# Fitting a helical minibinder to a charged, glycine-rich face of SUI1

This site on translation initiation factor SUI1 posed two chemical problems at once. A glycine-rich stretch offered mostly backbone, with few side chains to grip, while the surface around it carried charges that a binder had to pair or leave in water.

Target sequence: MARPNKNMFEMGADFDDGWQSDNKGKEKAAGSKEIKAPEKHQLHFAKEKRRGKVVTIVKPFYLSESELKKLLKQLKSKLGTGGTHKENTLEFQGELQEKLKTALEALGFRFKR

Starting binder, 77 residues: SNEREARRERQRIYMAIIESLDNMMDAVDDAINAIKEAAPGEEGGKRAIRRLKRLKEILQEMYFALWDLKREDAQAQ

Predicted complex (target, then binder):
């Protein structure tokens, strides 16, 4: 198991491993995710174009993956639209900033500015 | 069947495909996490994760395209 090849791997990062773990005993995965109450968030929106269509992006979420997936399902249901998640980010097709802000604030989340 | 029934059936088919794509994206996430846990730091693991992330991007494109078609079909009165 000694393929220790990389010094910056120490960040739990982790991967002699090269994706992220363990000369340290692992990066501990758990330490790599902060979890915050909704009210401790400072979300912001971004907008991208994909295939000529606007994608509304909201981030950063400090939730576990299961919590983020649950939130995504709630928002998809409330908005009647599609969305996906990626790391600490939710993405929705369309210009949805106002609707998303209202729904997320009703769930206790806060936005930057 | 009439036009309204045909549209309802198409809407069900769109949703079934969308849900399958959603499940596939979840499965890709699970596979990435499993590789991170089982083989941290290995070059084969890193390459596999990059390919799985690319697959997820493709699935996301299909997912949003299907949502777009579903919306357009529902709006075609």
């Amino acid at each position: 198991m000694a393929r220790p090849n990389k010094n910056m791997f120490e960040m739990g990062a982790d991967f002699d491993d090269g994706w992220q773990s363990d000369n340290k005993g692992k990066e501990k995965a758990a330490g790599s995710k902060e979890i915050k109450a909704p009210e401790k968030h400072q979300l912001h929106f971004a907008k991208e174009k994909r295939r000529g269509k606007v994608v509304t992006i909201v981030k950063p979420f400090y939730l576990s993956e299961s919590e983020l997936k649950k939130l995504l399902k709630q928002l998809k249901s409330k908005l009647g639209t599609g969305g996906t998640h990626k790391e600490n980010t939710l993405e929705f097709q369309g210009e949805l900033q106002e609707k998303l802000k209202t729904a997320l604030e009703a769930l206790g989340f806060r936005f930057k500015r | 069947s009439n036009e309204r029934e045909a549209r309802r059936e198409r809407q069900r088919i769109y949703m079934a495909i969308i849900e399958s794509l959603d499940n596939m994206m979840d499965a890709v996430d699970d596979a990435i996490n499993a590789i991170k846990e089982a083989a941290p730091g290995e070059e084969g693991g890193k390459r596999a994760i990059r390919r799985l992330k690319r697959l997820k991007e493709i699935l996301q494109e299909m997912y949003f395209a299907l949502w777009d078609l579903k919306r357009e079909d529902a709006q075609a009165q």

The binder's first helix faced the target's helical residues E65, K69 and K76. Its second lay along the target's G80, T81 and G82 loop and the strand continuing through G83, T84 and H85.

All structures here were predicted, and every effect on binding was a computed judgement of the modelled interface, not a measurement. Each mutant carried changes to the binder and was compared with the parent sequence, meaning the best design up to that point.

## The second helix and the glycine-rich stretch

With K53A+E72D, the predicted interaction with the target was essentially unaffected. The binder's K53 had only grazed target E87, and its E72 had formed a salt bridge with the target's own K53. Neither replacement kept a steady contact, and the pose shifted. These contacts seemed dispensable, but with no gain the parent sequence was retained.

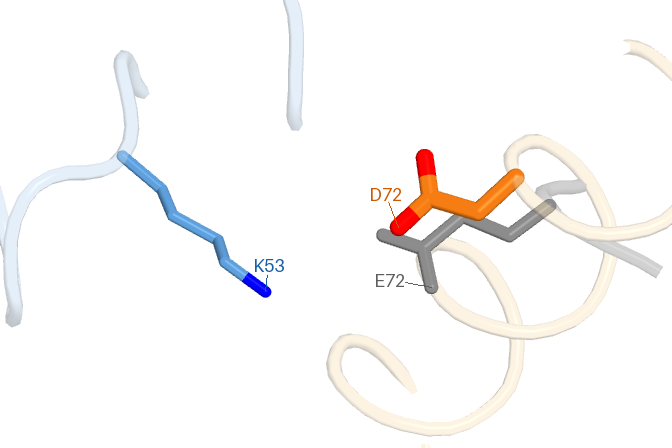
The E72D change near target K53, with the old side chain in gray, the new one in orange and the target's residues in blue. Each close-up shows one of several predicted models, with close polar atoms joined by dashes; the discussion ignores those that don't recur across predictions.

The F64D+D68W mutant was modelled as a weaker binder. Binder F64 had rested against target G82, G83, F92 and Q93, while D68 had paired with target K53. The mutant could not be placed with confidence. Burying a carboxylate where a ring had been, or replacing a salt bridge with a bulky indole, could each have been costly.

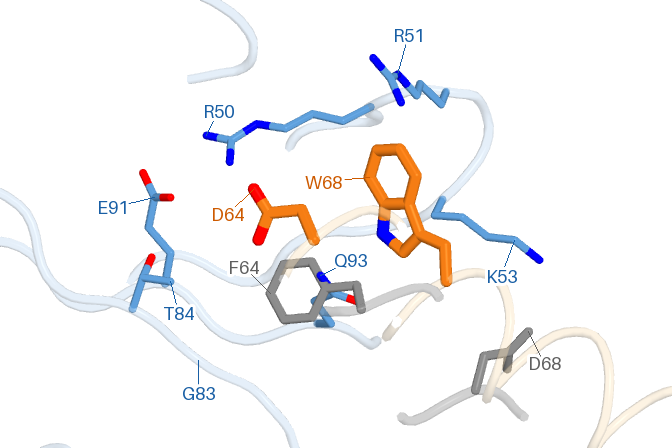
F64D+D68W among target residues including R51, K53, G83 and Q93.

Carrying N33D+Y63F, the predicted complex appeared far less stable than that of the parent sequence, and no reliable pose emerged. Binder N33 had hydrogen-bonded to target E65, which an aspartate might repel. Binder Y63 had lain over target G82, G83 and T84, hydrogen-bonding to K76 and the G83 backbone. Phenylalanine lacked the hydroxyl for those bonds, but the two changes could not be separated.

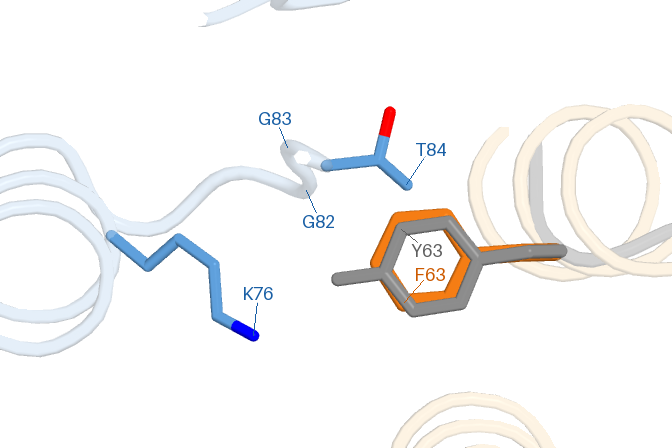
Y63F, laid onto the earlier pose, beside target K76, G82, G83 and T84.

In the E57D+Y63M mutant, binding was predicted to be far stronger. Binder position 57, previously without a steady partner, formed a salt bridge with target K86. M63 still covered target G82 and G83 without the tyrosine's hydrogen bonds, so those bonds were apparently not essential. The pose shifted: binder K53 paired with target E87 and binder Q60 bonded to target K86, while binder M25 left target T84. The gain may have come from this reseating as a whole, and the mutant became the parent sequence.

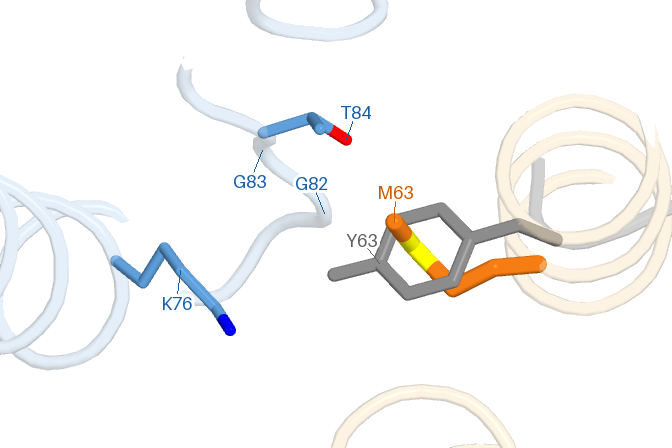
Y63M beside target K76, G82, G83 and T84.

The modelled interaction suffered badly with K56Q+D68S. Binder K56 had donated a hydrogen bond to the backbone of target H85, which glutamine did not maintain. S68 kept the aspartate's bond to target Q93 but lost its salt bridge to target K53. Binder D26 also let go of target K69, and M63 came off the glycines. New contacts to target T84 and K69 apparently did not compensate.

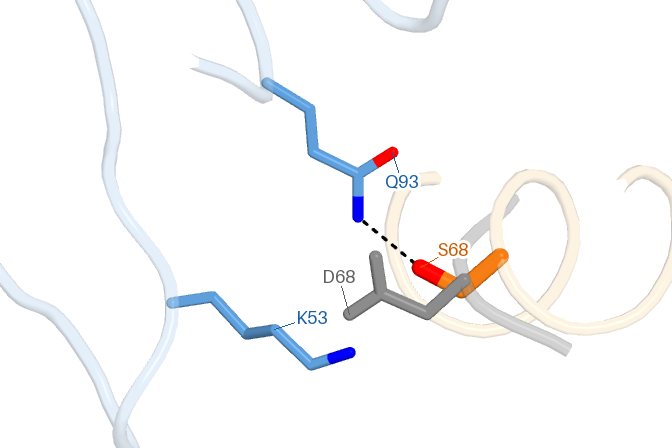
D68S near target K53 and Q93.

The Q60V+M63D mutant was, by prediction, a stronger binder. V60 kept the packing on target T84 while giving up the glutamine's hydrogen bonds to target K86 and E91. D63 traded methionine's packing for a salt bridge with target K76 and a hydrogen bond to the G83 backbone. A short carboxylate plausibly suited a spot where a lysine lay beside exposed backbone, though valine may have shared the credit. The pose shifted, separating binder K53 from target E87 and binder F64 from target F92. Both changes were carried into the new parent sequence.

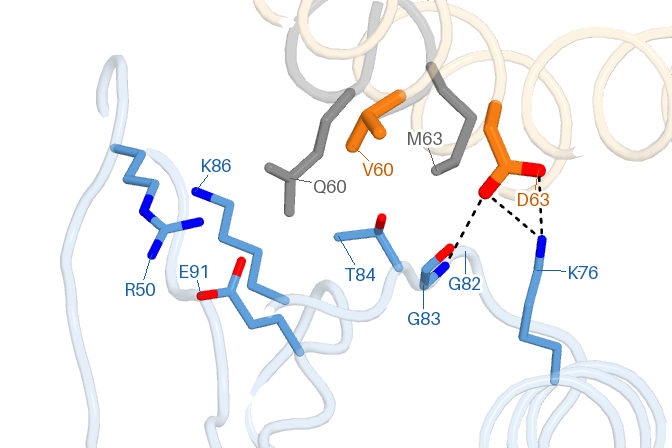
Q60V+M63D with target residues including K76, G83, T84, K86 and E91.

With F64L+W67S, the computed complex appeared far less stable and had no trustworthy pose. Binder W67 had covered target G80, T81 and G82, and F64 had continued that cover over G82, G83 and Q93. Glycine lets flat rings lie close against the backbone, so removing both rings probably took away much of the packing surface.

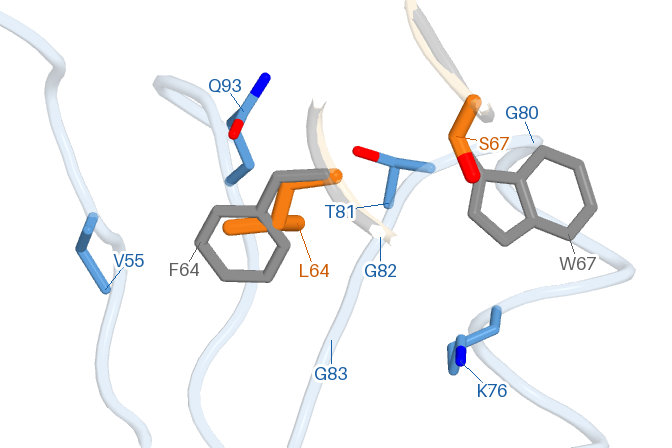
F64L+W67S, laid onto the earlier pose, over target G80, T81, G82, G83 and Q93.

## The charged flank and the backbone beside it

In the D29F+E61Y mutant, the predicted association was far weaker. Binder D29, although close to the like-charged target E65, had formed a salt bridge with target K69 and a hydrogen bond with H85. In a shifted pose, phenylalanine only packed against H85. Y61 still leaned on target R51 but lost the glutamate's salt bridge. Both changes had thus exchanged charge pairing for packing.

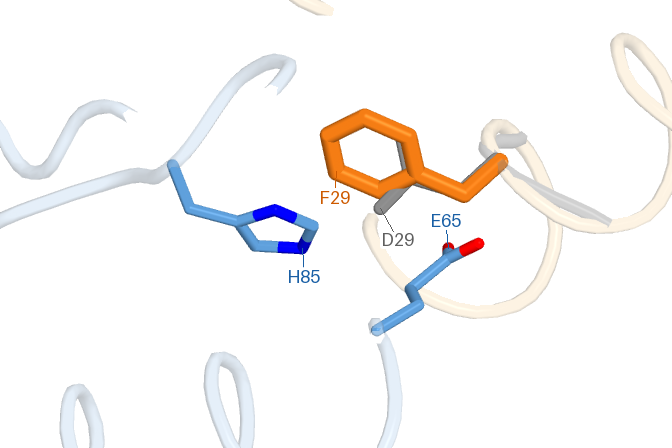
D29F near target E65 and H85, with the old binder laid onto the new pose.

The predicted interaction also suffered heavily with D29K+D68E. Binder K29 made a salt bridge with target E65, and E68 reached target K53 while still bonding to Q93. However, position 29 lost target K69 and H85, binder N33 lost target E65, and binder E61 lost its salt bridge to target R51. The new ion pairs seemed a poor trade for the existing network.

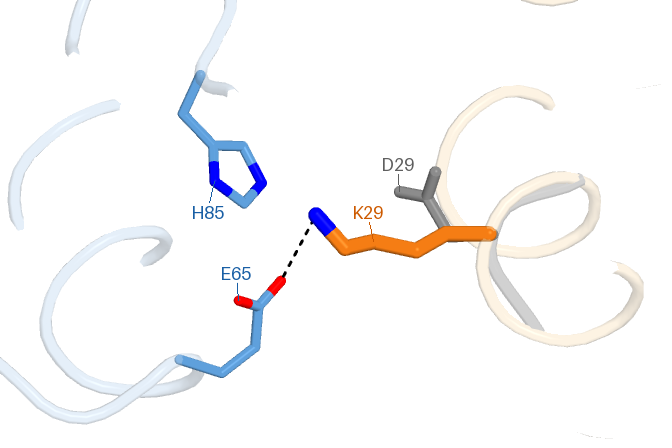
D29K near target E65 and H85, with the old binder laid onto the new pose.

The D30H+D63E mutant looked like a weaker binder in the model. Binder position 30 only brushed target K69, before and after. E63 kept the salt bridge with target K76 but lost the hydrogen bond to the G83 backbone. One extra methylene may have spoiled a geometry that served both partners, although removing the charge at position 30 could also have mattered.

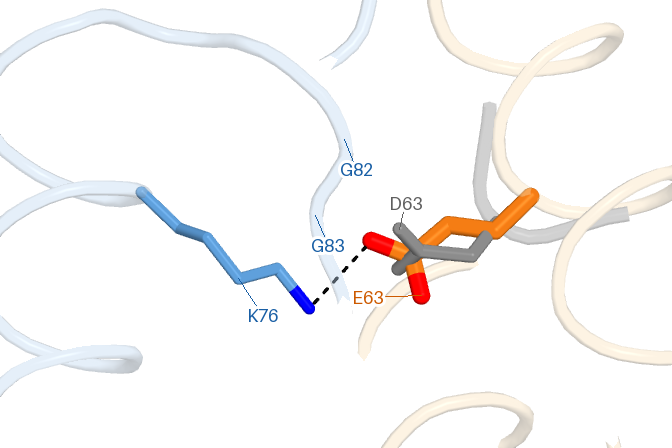
D63E beside target K76, G82 and G83.

Carrying D26E+K56E, the modelled complex appeared much less stable. Binder E26 preserved the salt bridge with target K69 and added some packing. E56, unable to donate a hydrogen bond as lysine had, lost the target's H85 backbone, and binder D29 lost its bond to H85 too. Both replacements of K56 had now accompanied large losses, suggesting that it helped hold this strand.

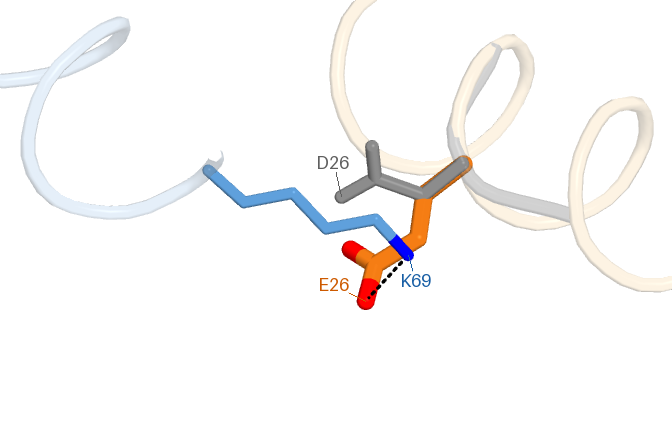
D26E beside target K69, with the old binder laid onto the new pose.

In the M25L+D26E mutant, binding was computed to be weaker. Binder M25 had made only glancing contact with target K76, and leucine made no steady contact. The pose shifted, and this time E26 scarcely reached target K69. The longer acid therefore seemed a less dependable partner for that lysine than aspartate.

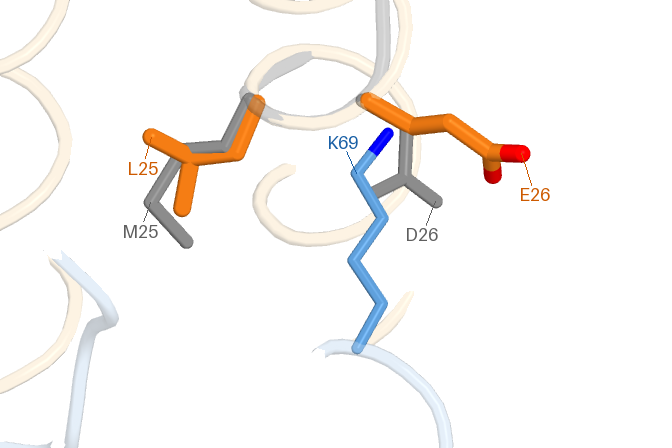
M25L+D26E near target K69, with the old binder laid onto the new pose.

## Around the glycine loop and the target's lysines

The predicted interaction suffered greatly with F64Q+R71Q. Binder Q64 hydrogen-bonded to the backbone of target G82 and touched Q93, but no longer packed on the glycines. Binder R71 had bonded to the backbone of target G80, which glutamine merely grazed. The pose shifted, and binder D29 lost target H85. A new hydrogen bond apparently could not make up for these losses.

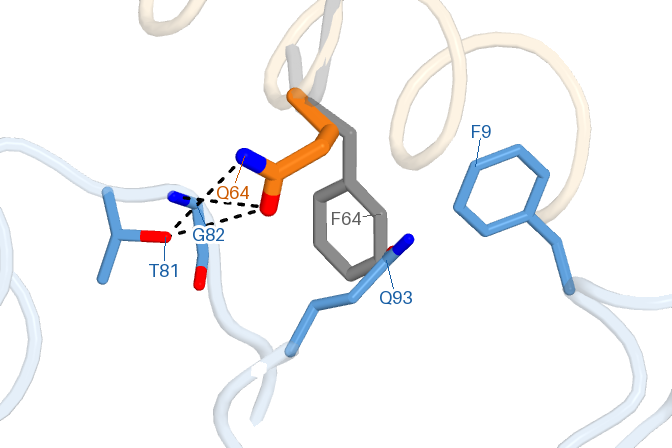
F64Q near target T81, G82 and Q93, with the old binder laid onto the new pose.

The D22W+D63S mutant was modelled as a far weaker binder, with no dependable pose. Binder D22 and D63 had both formed salt bridges with target K76, and D63 had also held the G83 backbone. Removing both acids left that lysine without either partner, and the bulk of tryptophan may have added to the cost.

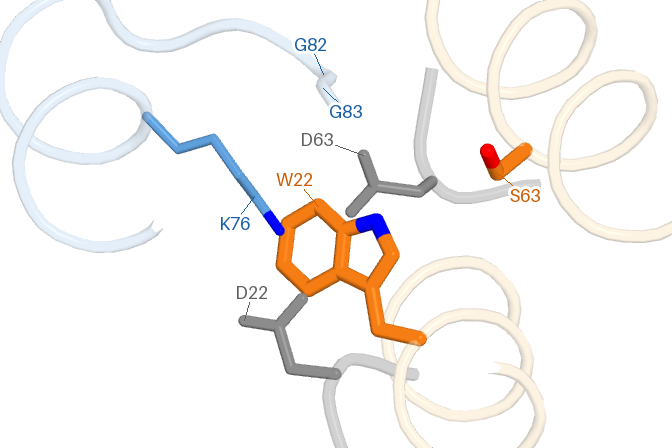
D22W+D63S near target K76, G82 and G83.

With D30N+F64L, the predicted complex appeared less stable. Binder position 30 remained marginal to target K69. L64 packed on target G82 and Q93 but missed G83, while binder W67 gained contact with target S77. A branched side chain probably covered the flat backbone less well than a ring. The loss was milder than with F64L+W67S, consistent with an important role for the tryptophan.

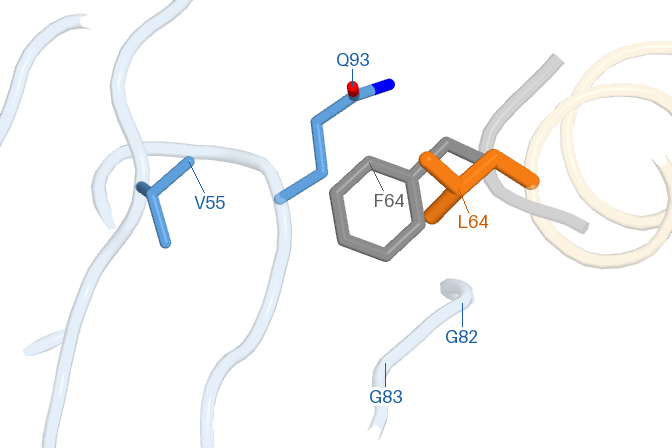
F64L beside target V55, G82, G83 and Q93.

In the D22E+E61Y mutant, predicted binding was about as strong as in the parent sequence, which was kept. In a shifted pose, binder E22 paired with target K73 as well as K76, while Y61 again packed on target R51 without a salt bridge. The two effects may have cancelled. Still, tyrosine could be tolerated here, which pointed to D29F as the likelier cause of the earlier D29F+E61Y loss.

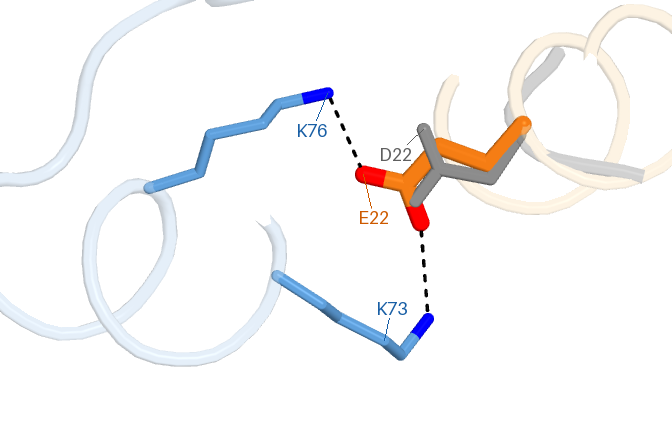
D22E beside target K73 and K76.

The modelled interaction was largely unaffected by M25Q+R71Q, so the parent sequence stood. Binder Q25 gained a hydrogen bond to target T84, while Q71 again gave up the bond to the G80 backbone. Unless that gain hid a substantial cost, the arginine was replaceable, and F64Q probably explained most of the F64Q+R71Q result.

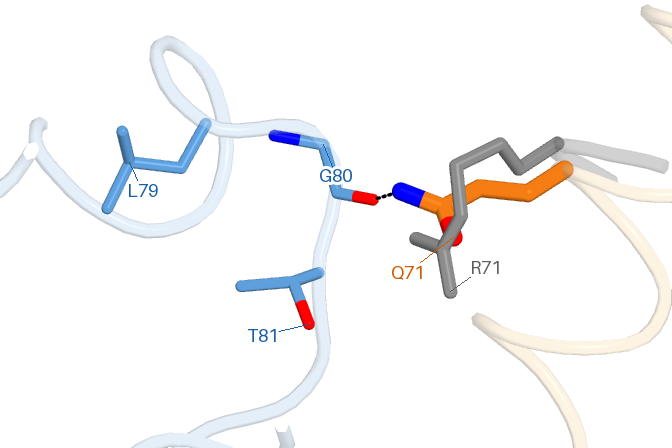
R71Q beside target L79, G80 and T81.

The D29W+R71L mutant came out as a far weaker predicted binder. Binder W29 packed against and hydrogen-bonded to target E65 and H85, but abandoned K69, and L71 made no steady contact. As the pose shifted, binder D30 took over the salt bridge to target K69 from D26. Like phenylalanine and lysine, tryptophan seemed unable to replace the small acid at position 29.

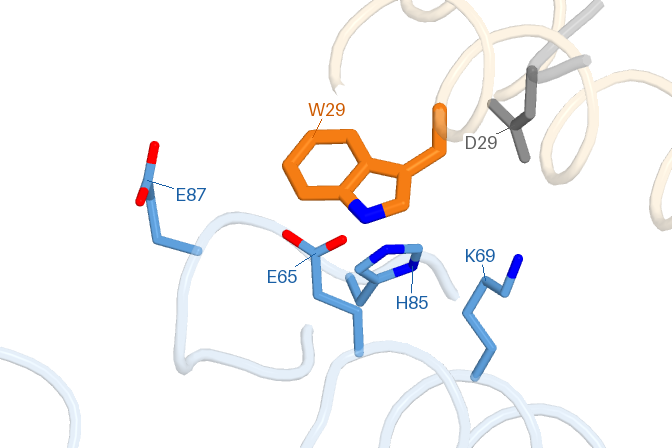
D29W among target E65, K69, H85 and E87.

## What this target wants from a binder

The best design was the Q60V+M63D mutant, which differed from the start by E57D+Q60V+Y63D. It was predicted to bind far better than the starting sequence, with a confidently modelled interface.

Final sequence: SNEREARRERQRIYMAIIESLDNMMDAVDDAINAIKEAAPGEEGGKRAIRRLKRLKDILVEMDFALWDLKREDAQAQ

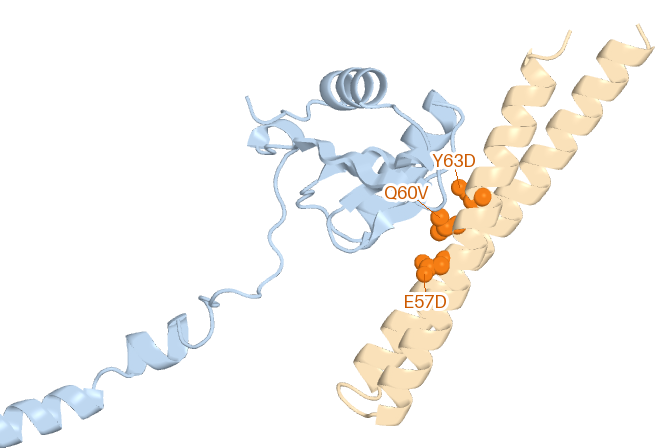
The whole final complex, with the target in pale blue, the binder in pale orange and the side chains that differ from the start as orange spheres.

The predictions favored flat aromatic rings over the target's glycines, supplied by binder F64 and W67. Beside them they favored aspartate at binder position 63, reaching both target K76 and the G83 backbone, together with a compact valine at 60 on target T84. Binder D57 arrived with the largest gain, but its salt bridge was not among the final contacts, so its own contribution remained uncertain.

On the charged flank, the models favored an acid of either length at binder position 22 for target K76, and aspartates at 26 and 29 for target K69. Binder D29 and K56 together held target H85, and N33 offered a neutral hydrogen bond to target E65. Binder positions 25, 53, 61, 71 and 72 appeared more forgiving.

Because changes came in pairs, these assignments were inferences. The predictions argued against shrinking the rings or making them polar, lengthening the acids at 26 and 63, replacing K56, and putting a bulky or positive side chain at 29, even when the replacement made new contacts of its own.